# Reviewing a minibinder against a Streptomycetaceae AbiEii toxin

The binder covers a helical face of its target and an adjoining proline-rich loop, a surface that mixes exposed hydrophobic side chains with charged ones. The target is the nucleotidyl transferase AbiEii toxin of a type IV toxin-antitoxin system from Streptomycetaceae, or possibly one domain of it. All structures and binding effects described here are computed, not measured.

Target sequence: MGRRVLSIKAKPEGGGLTSDVDLVECGPQYADELTTDVVWEIGDFLLPRLERAASAHPSDSEEGITASALAEAVATLVLTLEWTITGGTPGRVRIPVGIPLPPMPTEEERRVRAEMRLDRLRDDWNTLCLLVGYWRSAPGYQDSRWRKLEFRDAEHERWYQQQLSYRRVESRVIRPPRQE

Starting binder: SRERLRRKFERRFERLARRVVRLIEEYLRRHDNPSELFDLLREHGIFSDGDEMVVENPASAAAFIRELEALLAR

Predicted starting complex, target first:
Amino acid sequence: MGRRVLSIKAKPEGGGLTSDVDLVECGPQYADELTTDVVWEIGDFLLPRLERAASAHPSDSEEGITASALAEAVATLVLTLEWTITGGTPGRVRIPVGIPLPPMPTEEERRVRAEMRLDRLRDDWNTLCLLVGYWRSAPGYQDSRWRKLEFRDAEHERWYQQQLSYRRVESRVIRPPRQE
Amino acid sequence: SRERLRRKFERRFERLARRVVRLIEEYLRRHDNPSELFDLLREHGIFSDGDEMVVENPASAAAFIRELEALLAR
């Protein structure tokens, strides 16, 4: 399935300034462009719909349970994305004396973890896009804005795509550092 | 509201973080060598900063718990 991508820098087909496709700001193309506002566009669209669906049924019915569980899952995903984007305050918990934990990451480790952060953003956002895609025929669905992300760095994109293509039940491809 | 959802998420993270500490304590009671535990902690962004456990991505706590429970079952 080919990805439909509209770039805010690319001239839309049709060329008209009044077209929704031509004039509506496209959603982010790259994971490093993802914003909390765009994530909450999906949240604000989908969560009220799921909450209404949950309220339309007895809370102990299959329909009520399903809608409530999905609303919880969507809310969790939206909030996870928000936290990941904002670099929110890391969770901090006092620990008992003597519990050994790894030291804080080095500068080099932090660079690697920044790439892992982008991987998480892309994976979670693309999951959210797949979920909201079930409502693509509903009023308010934003096809040009809620599109799957890529990585800006072509080498990162190639390694990510290779990881996806090398799936086995019992193995995983380890992404190498971009620097040796 | 968004703020109510944020507070719910933060409370869930606090519960998961306390469970992480308990599971780490259990692992250390059973094993003399913490190297597998440390590798798993680093993978999930869990570090020491003085007397605090720092969790880089609170959403990862649930995945870490599942993997640590699997490790403890071995």
């Amino acid at each position: 399935m080919g990805r439909r991508v509209l770039s805010i820098k690319a001239k839309p087909e049709g060329g008209g300034l009044t077209s929704d496709v031509d004039l509506v700001e496209c959603g982010p193309q790259y994971a490093d462009e993802l914003t909390t506002d765009v994530v909450w566009e999906i949240g604000d669209f989908l969560l009220p719909r799921l909450e209404r669906a949950a309220s339309a049924h007895p809370s102990d019915s299959e329909e009520g349970i399903t809608a409530s569980a999905l609303a919880e899952a969507v809310a969790t995903l939206v909030l996870t994305l928000e936290w990941t984007i904002t670099g929110g305050t890391p969770g901090r918990v006092r620990i008992p004396v003597g519990i050994p934990l790894p030291p804080m990451p080095t500068e080099e480790e932090r660079r690697v973890r920044a790439e892992m952060r982008l991987d998480r953003l892309r994976d979670d956002w693309n999951t959210l896009c797949l979920l909201v895609g079930y409502w693509r025929s509903a009023p308010g669905y934003q096809d040009s804005r809620w599109r799957k992300l890529e990585f800006r760095d072509a080498e990162h994109e190639r390694w990510y795509q290779q990881q996806l293509s090398y799936r086995r039940v019992e193995s995983r491809v380890i992404r190498p550092p971009r620097q040796e | 509201s968004r703020e109510r959802l944020r507070r719910k998420f933060e409370r869930r993270f606090e519960r998961l973080a306390r469970r992480v500490v308990r599971l780490i304590e259990e692992y250390l009671r059973r094993h003399d060598n913490p190297s597998e535990l440390f590798d798993l902690l680093r993978e999930h962004g869990i570090f020491s900063d003085g007397d605090e456990m720092v969790v880089e991505n609170p959403a990862s706590a649930a995945a870490f718990i599942r993997e640590l429970e699997a490790l403890l079952a071995r």

The 74-residue binder lays its first helix across the target's helical face, while its second helix and a two-stranded hairpin meet the loop. A third helix follows the hairpin. Each variant is compared with the parent, meaning the best design up to that point.

## 1. E56Q/P58V

Binder Glu56, just past the hairpin, forms a salt bridge with target Arg113, and binder Pro58 in helix 3 rests against target Trp83. With both mutated, predicted binding is greatly reduced, and the parent stays.

Gln56 still lies against Arg113 and makes a backbone hydrogen bond to Trp83, but has no charge for the salt bridge. Val58 finds no lasting contact. Either loss could be responsible.

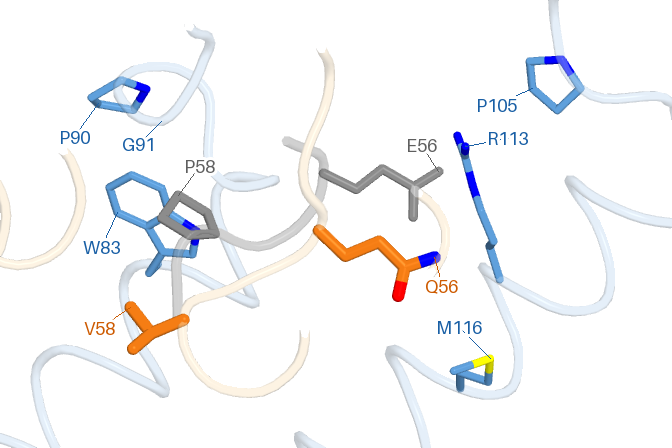
E56Q/P58V near target Trp83 and Arg113, with old side chains in gray, new ones in orange and target residues in blue. Only one of the repeated predictions is pictured each time, with dashes for its possible hydrogen bonds; the text follows the consensus of the predictions, so the two can differ.

## 2. F38M/A59P

In helix 2, binder Phe38 packs against target Pro100, Leu101 and Pro102. In helix 3, binder Ala59 only grazes target Thr80. The pair is predicted to be helpful, and this variant becomes the parent.

Met38 keeps the same partners, while Pro59 packs against target Thr80 and Arg120. Flexible methionine may fit the loop more closely, and proline may steady the start of its helix, but neither mutation can be credited separately.

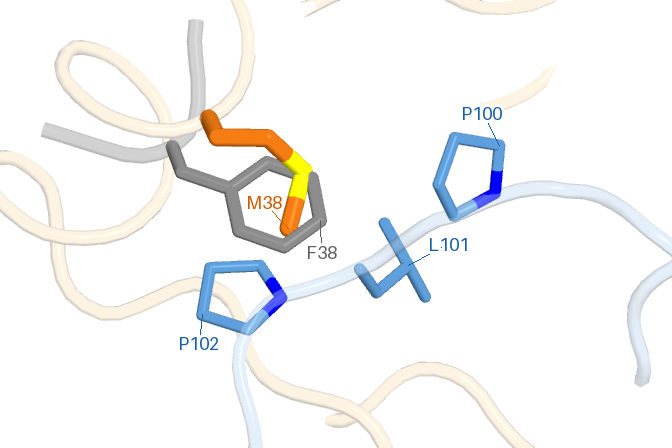
F38M beside target Pro100, Leu101 and Pro102.

## 3. E56K

This mutation reverses the charge of binder Glu56, the salt-bridge partner of target Arg113. Predicted binding is sharply reduced, so the parent is retained.

Lys56 leaves Arg113 and merely brushes target Gly87 and Met104, and the binder's hairpin loses some packing. Together with variant 1, this suggests that the site favors a negative charge opposite the arginine.

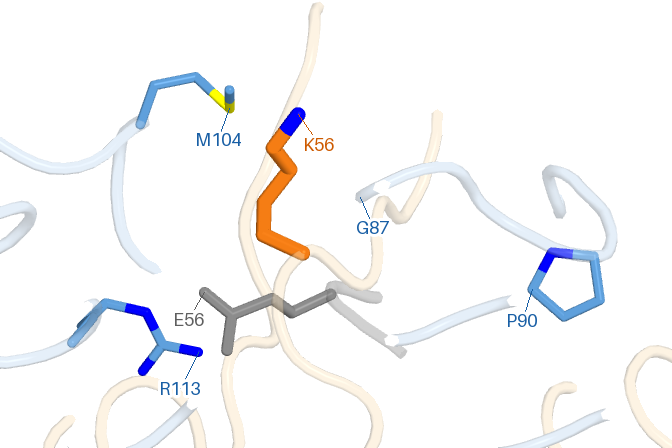
E56K with target Gly87, Pro90, Met104 and Arg113.

## 4. D49I

Binder Asp49, on the first strand, pairs with target Arg92 and touches target Met104. Isoleucine here is predicted to be harmful and is not kept.

Ile49 preserves the Met104 contact but cannot form the salt bridge, and binder Val54 loses its packing against both target residues. Extra hydrophobic surface apparently does not repay the lost charge pair.

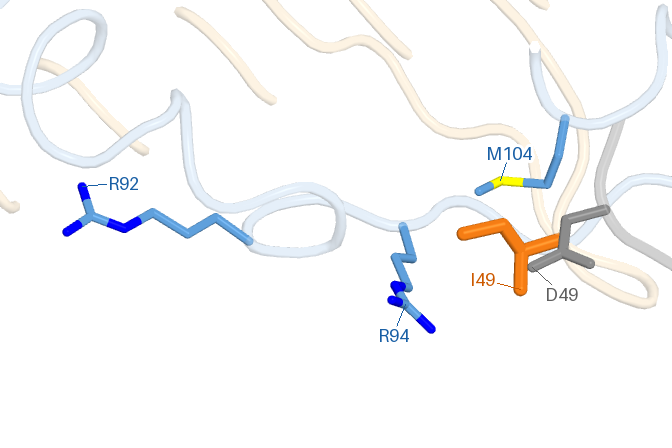
D49I near target Arg92, Arg94 and Met104.

## 5. E14Y/N57E

Binder Glu14 in helix 1 has no stable target contact, while binder Asn57, in the loop before helix 3, lies against target Trp83. The combination reduces predicted binding, leaving the parent in place.

Tyr14 reaches target Val93, and Glu57 forms salt bridges with target Arg113 and Arg120. These look like gains, but binder Glu56 stops packing against Arg113, perhaps because the adjacent acids compete. This variant alone cannot assign the cost.

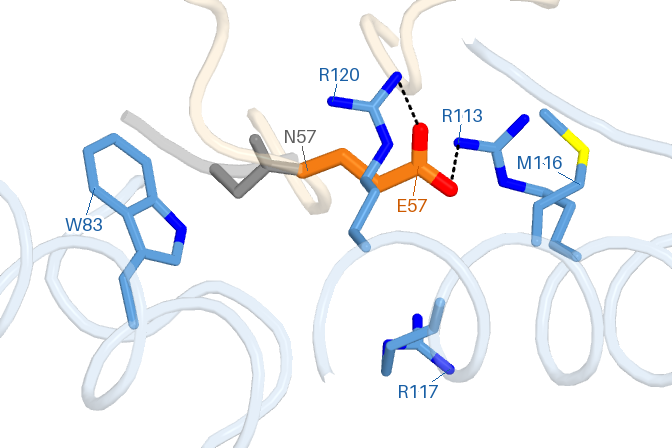
N57E among target Trp83, Arg113, Met116, Arg117 and Arg120.

## 6. V55A/P58I

Binder Val55, on the second strand, shares a backbone hydrogen bond with target Gly91, and binder Pro58 sits against target Trp83. Changing both is predicted to be harmful, and the parent stands.

The Ala55 backbone bonds to Trp83 instead. Ile58 has no steady partner, and binder Asn57 also loses Trp83. As in variant 1, a branched residue fails to reproduce the proline's contact, although a second mutation again obscures the cause.

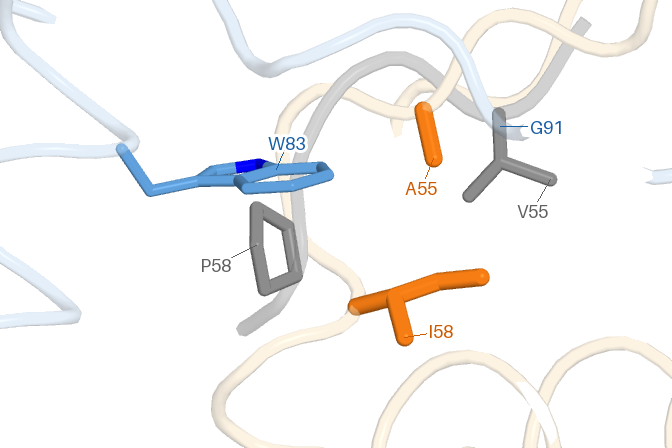
V55A/P58I with target Trp83 and Gly91.

## 7. S60R/A63E

Neither Ser60 nor Ala63 in binder helix 3 makes lasting contact with the target. Predicted binding is essentially unchanged by the mutations, which are not carried forward.

Arg60 lies against target Thr80 and forms a salt bridge with target Asp124, while Glu63 just reaches target Thr76. An exposed charge pair may earn little more than it costs in displaced water and side-chain freedom.

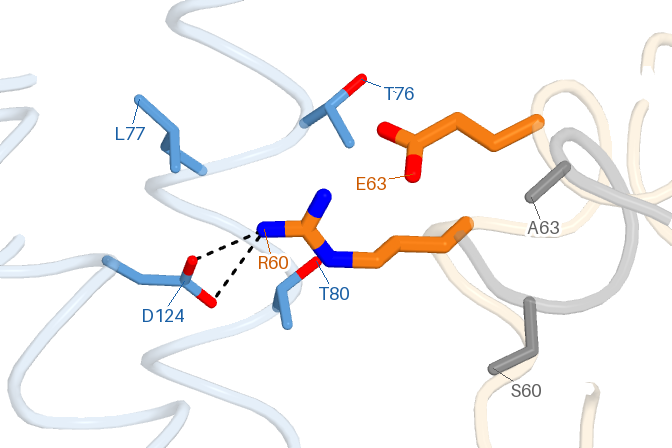
S60R/A63E near target Thr76, Thr80 and Asp124, with the old binder superimposed on the new pose.

## 8. S48A

On the first strand, binder Ser48 touches target Leu101 and makes backbone hydrogen bonds with target Pro102 and Met104. Removing its hydroxyl is predicted to be harmless, though no advance, so the parent remains.

Ala48 retains the Leu101 packing and the Pro102 bond, but not the Met104 bond. The position probably works mainly through its backbone and small side chain.

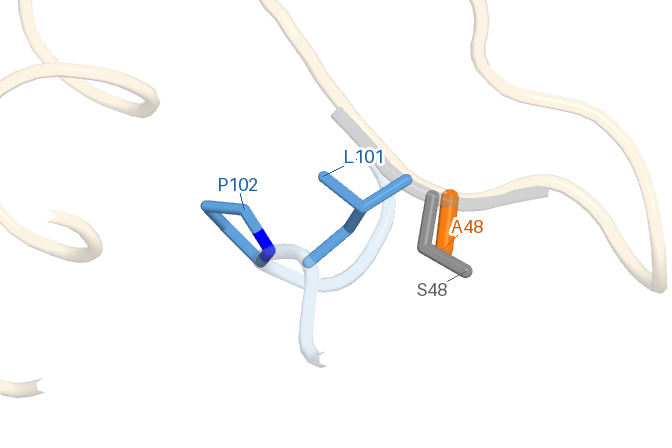
S48A beside target Leu101 and Pro102.

## 9. E10R/P59V

Binder Glu10 in helix 1 has no regular partner, and binder Pro59 packs against target Thr80 and Arg120. This variant leaves predicted binding about the same and is not adopted.

Arg10 hydrogen-bonds to the backbone of target Arg92, while Val59 keeps Thr80 and gives up Arg120. Proline may be dispensable here, or a gain and a loss may cancel.

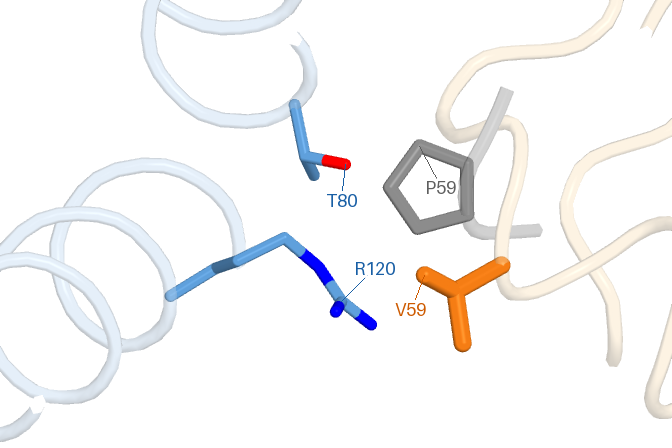
P59V with target Thr80 and Arg120.

## 10. R6P/L40E

Binder Arg6 in helix 1 forms a salt bridge with target Glu82, whereas binder Leu40 in helix 2 has no steady target contact. Predicted binding is reduced, and both mutations are dropped.

Neither new residue engages the target. Pro6 removes the charge pair and may distort its helix, since proline cannot donate a backbone hydrogen bond. Glu40 could also disturb the binder's own packing.

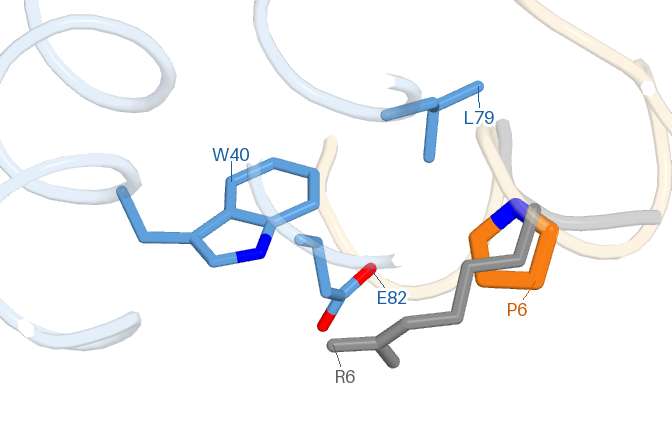
R6P near target Trp40, Leu79 and Glu82.

## 11. V54Q

Binder Val54, on the second strand, nestles against target Pro90, Arg92 and Met104. Glutamine is predicted to be very harmful, and the parent keeps its valine.

Gln54 trades that packing for a hydrogen bond to the backbone of target Gly87. Binder Leu41 and Met53 also lose target Leu101. A compact, hydrophobic, strand-favoring side chain likely seats the hairpin in a way that a longer polar one cannot.

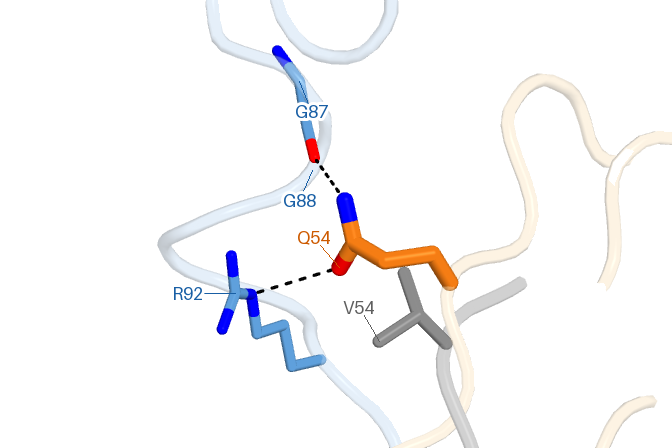
V54Q near target Gly87, Gly88 and Arg92, with the old binder overlaid on the new pose.

## 12. G45A

Binder Gly45, in the loop between helix 2 and the hairpin, makes only glancing contact with target Arg113. Adding a methyl group reduces predicted binding, so glycine stays.

Ala45 has no stable contact, and binder Glu56 loses its salt bridge with Arg113. Glycine may permit a backbone turn that alanine strains, shifting the neighboring interface.

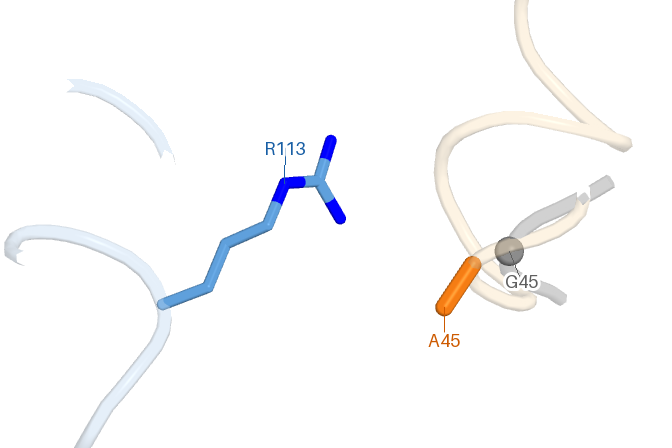
G45A beside target Arg113.

## 13. E14Y

Binder Glu14, which has no persistent target contact, is now mutated alone. Predicted binding is improved, and the variant becomes the new parent.

Tyr14 packs its ring against target Val93 and hydrogen-bonds to the backbone of target Pro90. Tyrosine seems to suit a spot where a hydrophobic side chain lies near an accessible backbone. The gain comes despite lost contacts, including binder Val55's bond to target Gly91. It also points to N57E as the liability in variant 5, at least alongside Tyr14.

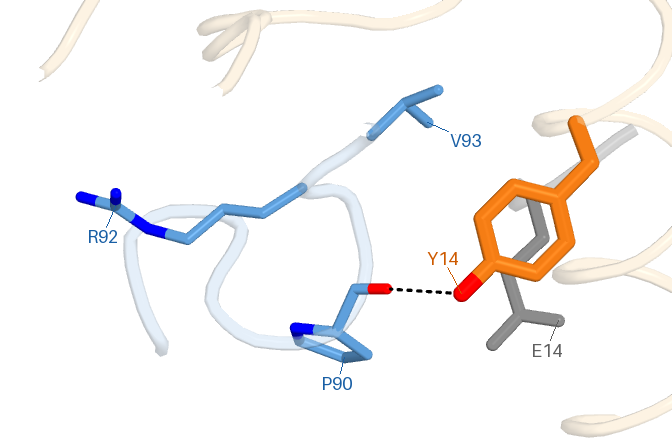
E14Y with target Pro90, Arg92 and Val93.

## 14. R42L

In helix 2, binder Arg42 packs against target Pro102 and makes a backbone hydrogen bond to target Arg113. The mutation is predicted to be harmful, and the parent is unaltered.

Leu42 preserves both interactions, so the local contacts do not explain the result. Farther away, binder Arg4 loses a salt bridge with target Glu51 and binder Phe9 leaves target Trp83, which may reflect a shifted pose.

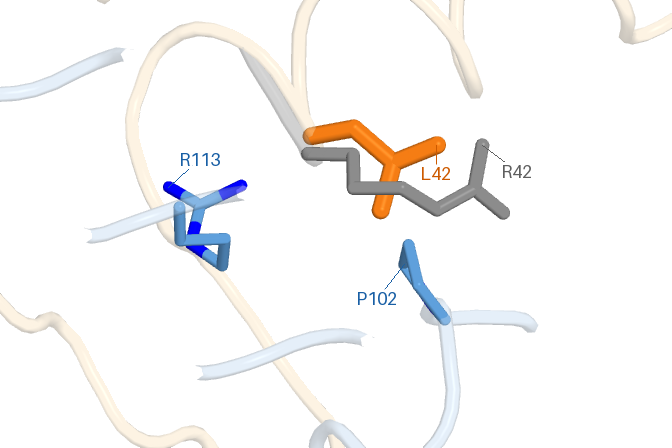
R42L near target Pro102 and Arg113, with the old binder superimposed on the new pose.

## 15. E56R/E67F

Binder Glu56 pairs with target Arg113 and makes a backbone hydrogen bond to target Trp83. Binder Glu67 in helix 3 has no lasting target contact. A large reduction in predicted binding follows, and the parent is kept.

Arg56 puts a positive charge close to Arg113, while Phe67 finds no partner. The effect of Phe67 is not isolated, but replacing attraction with repulsion is the likelier cause, given the lysine in variant 3.

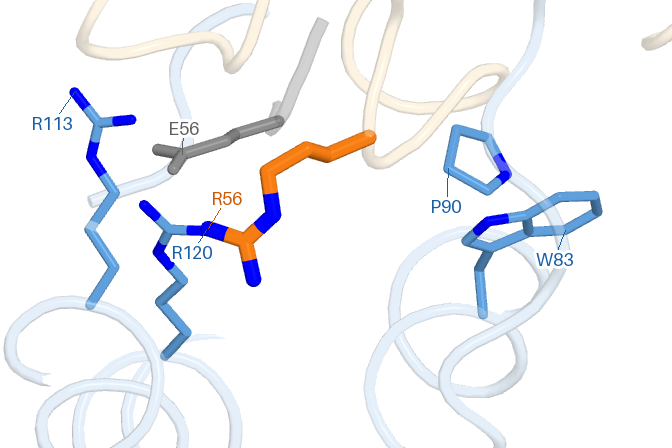
E56R among target Trp83, Pro90, Arg113 and Arg120.

## 16. K8M/F47M

Binder Lys8 in helix 1 forms a salt bridge with target Glu72. Binder Phe47, on the first strand, spans target Pro102, Pro103, Met104, Pro105 and Arg113. The two methionines are predicted to be strongly harmful and are not carried forward.

Met8 has no steady contact, and Met47 retains only Pro105. A broad aromatic ring probably covers this proline-rich stretch better than a thin chain does, though the lost salt bridge may share the blame.

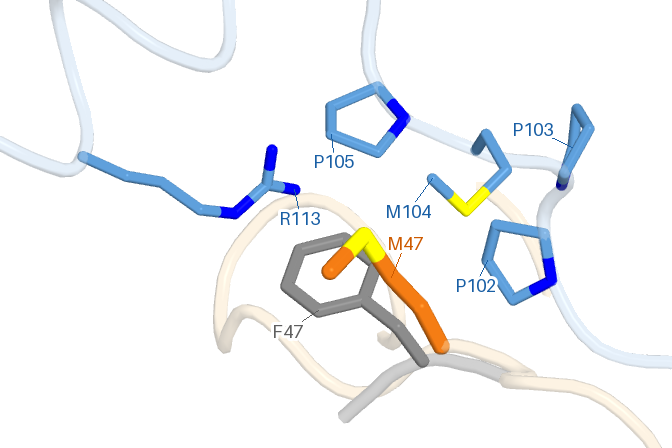
F47M with target Pro102, Pro103, Met104, Pro105 and Arg113.

## The best design

Variant 13 is the best overall and carries E14Y/F38M/A59P. Its predicted binding is much improved over the starting binder, and its interface is modelled with confidence.

Final binder: SRERLRRKFERRFYRLARRVVRLIEEYLRRHDNPSELMDLLREHGIFSDGDEMVVENPPSAAAFIRELEALLAR

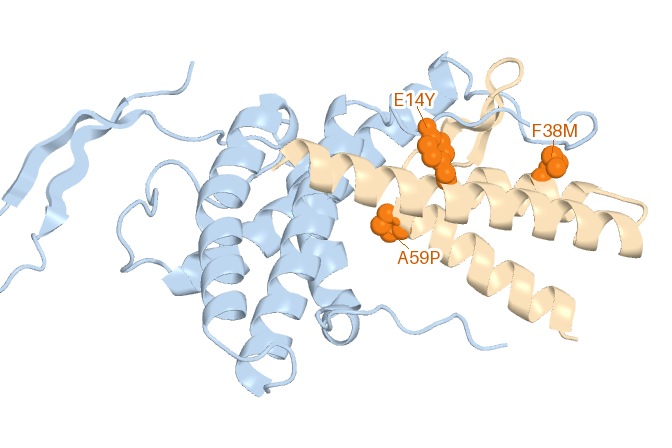
The final complex, with the target in pale blue, the binder in pale orange and side chains that differ from the start as orange spheres.

## What this target wants

The predictions favor a hairpin fitted closely to the target's loop, with backbone hydrogen bonds from binder residues 48, 51 and 53. The clearest side-chain preferences are an acid at binder position 56 facing target Arg113, another at 49 facing target Arg92, and a compact hydrophobic residue at 54 against target Arg92 and Met104. Tyrosine at 14 adds a favorable contact with target Val93 and Pro90. Binder Gly45 and Arg42 are also worth keeping, for less certain reasons.

Evidence from paired mutations is weaker. It supports an aromatic ring at binder position 47, Pro58 against target Trp83, Met38 together with Pro59, and basic residues at 6 and 8 opposite target Glu82 and Glu72. Binder positions 10, 48, 60 and 63 appear more tolerant.

The predictions argue against a positive charge at binder position 56, a long polar side chain at 54, a hydrophobic replacement for Asp49 and probably a second acid at 57. New salt bridges do not reliably improve predicted binding, so each needs weighing against the contacts it displaces.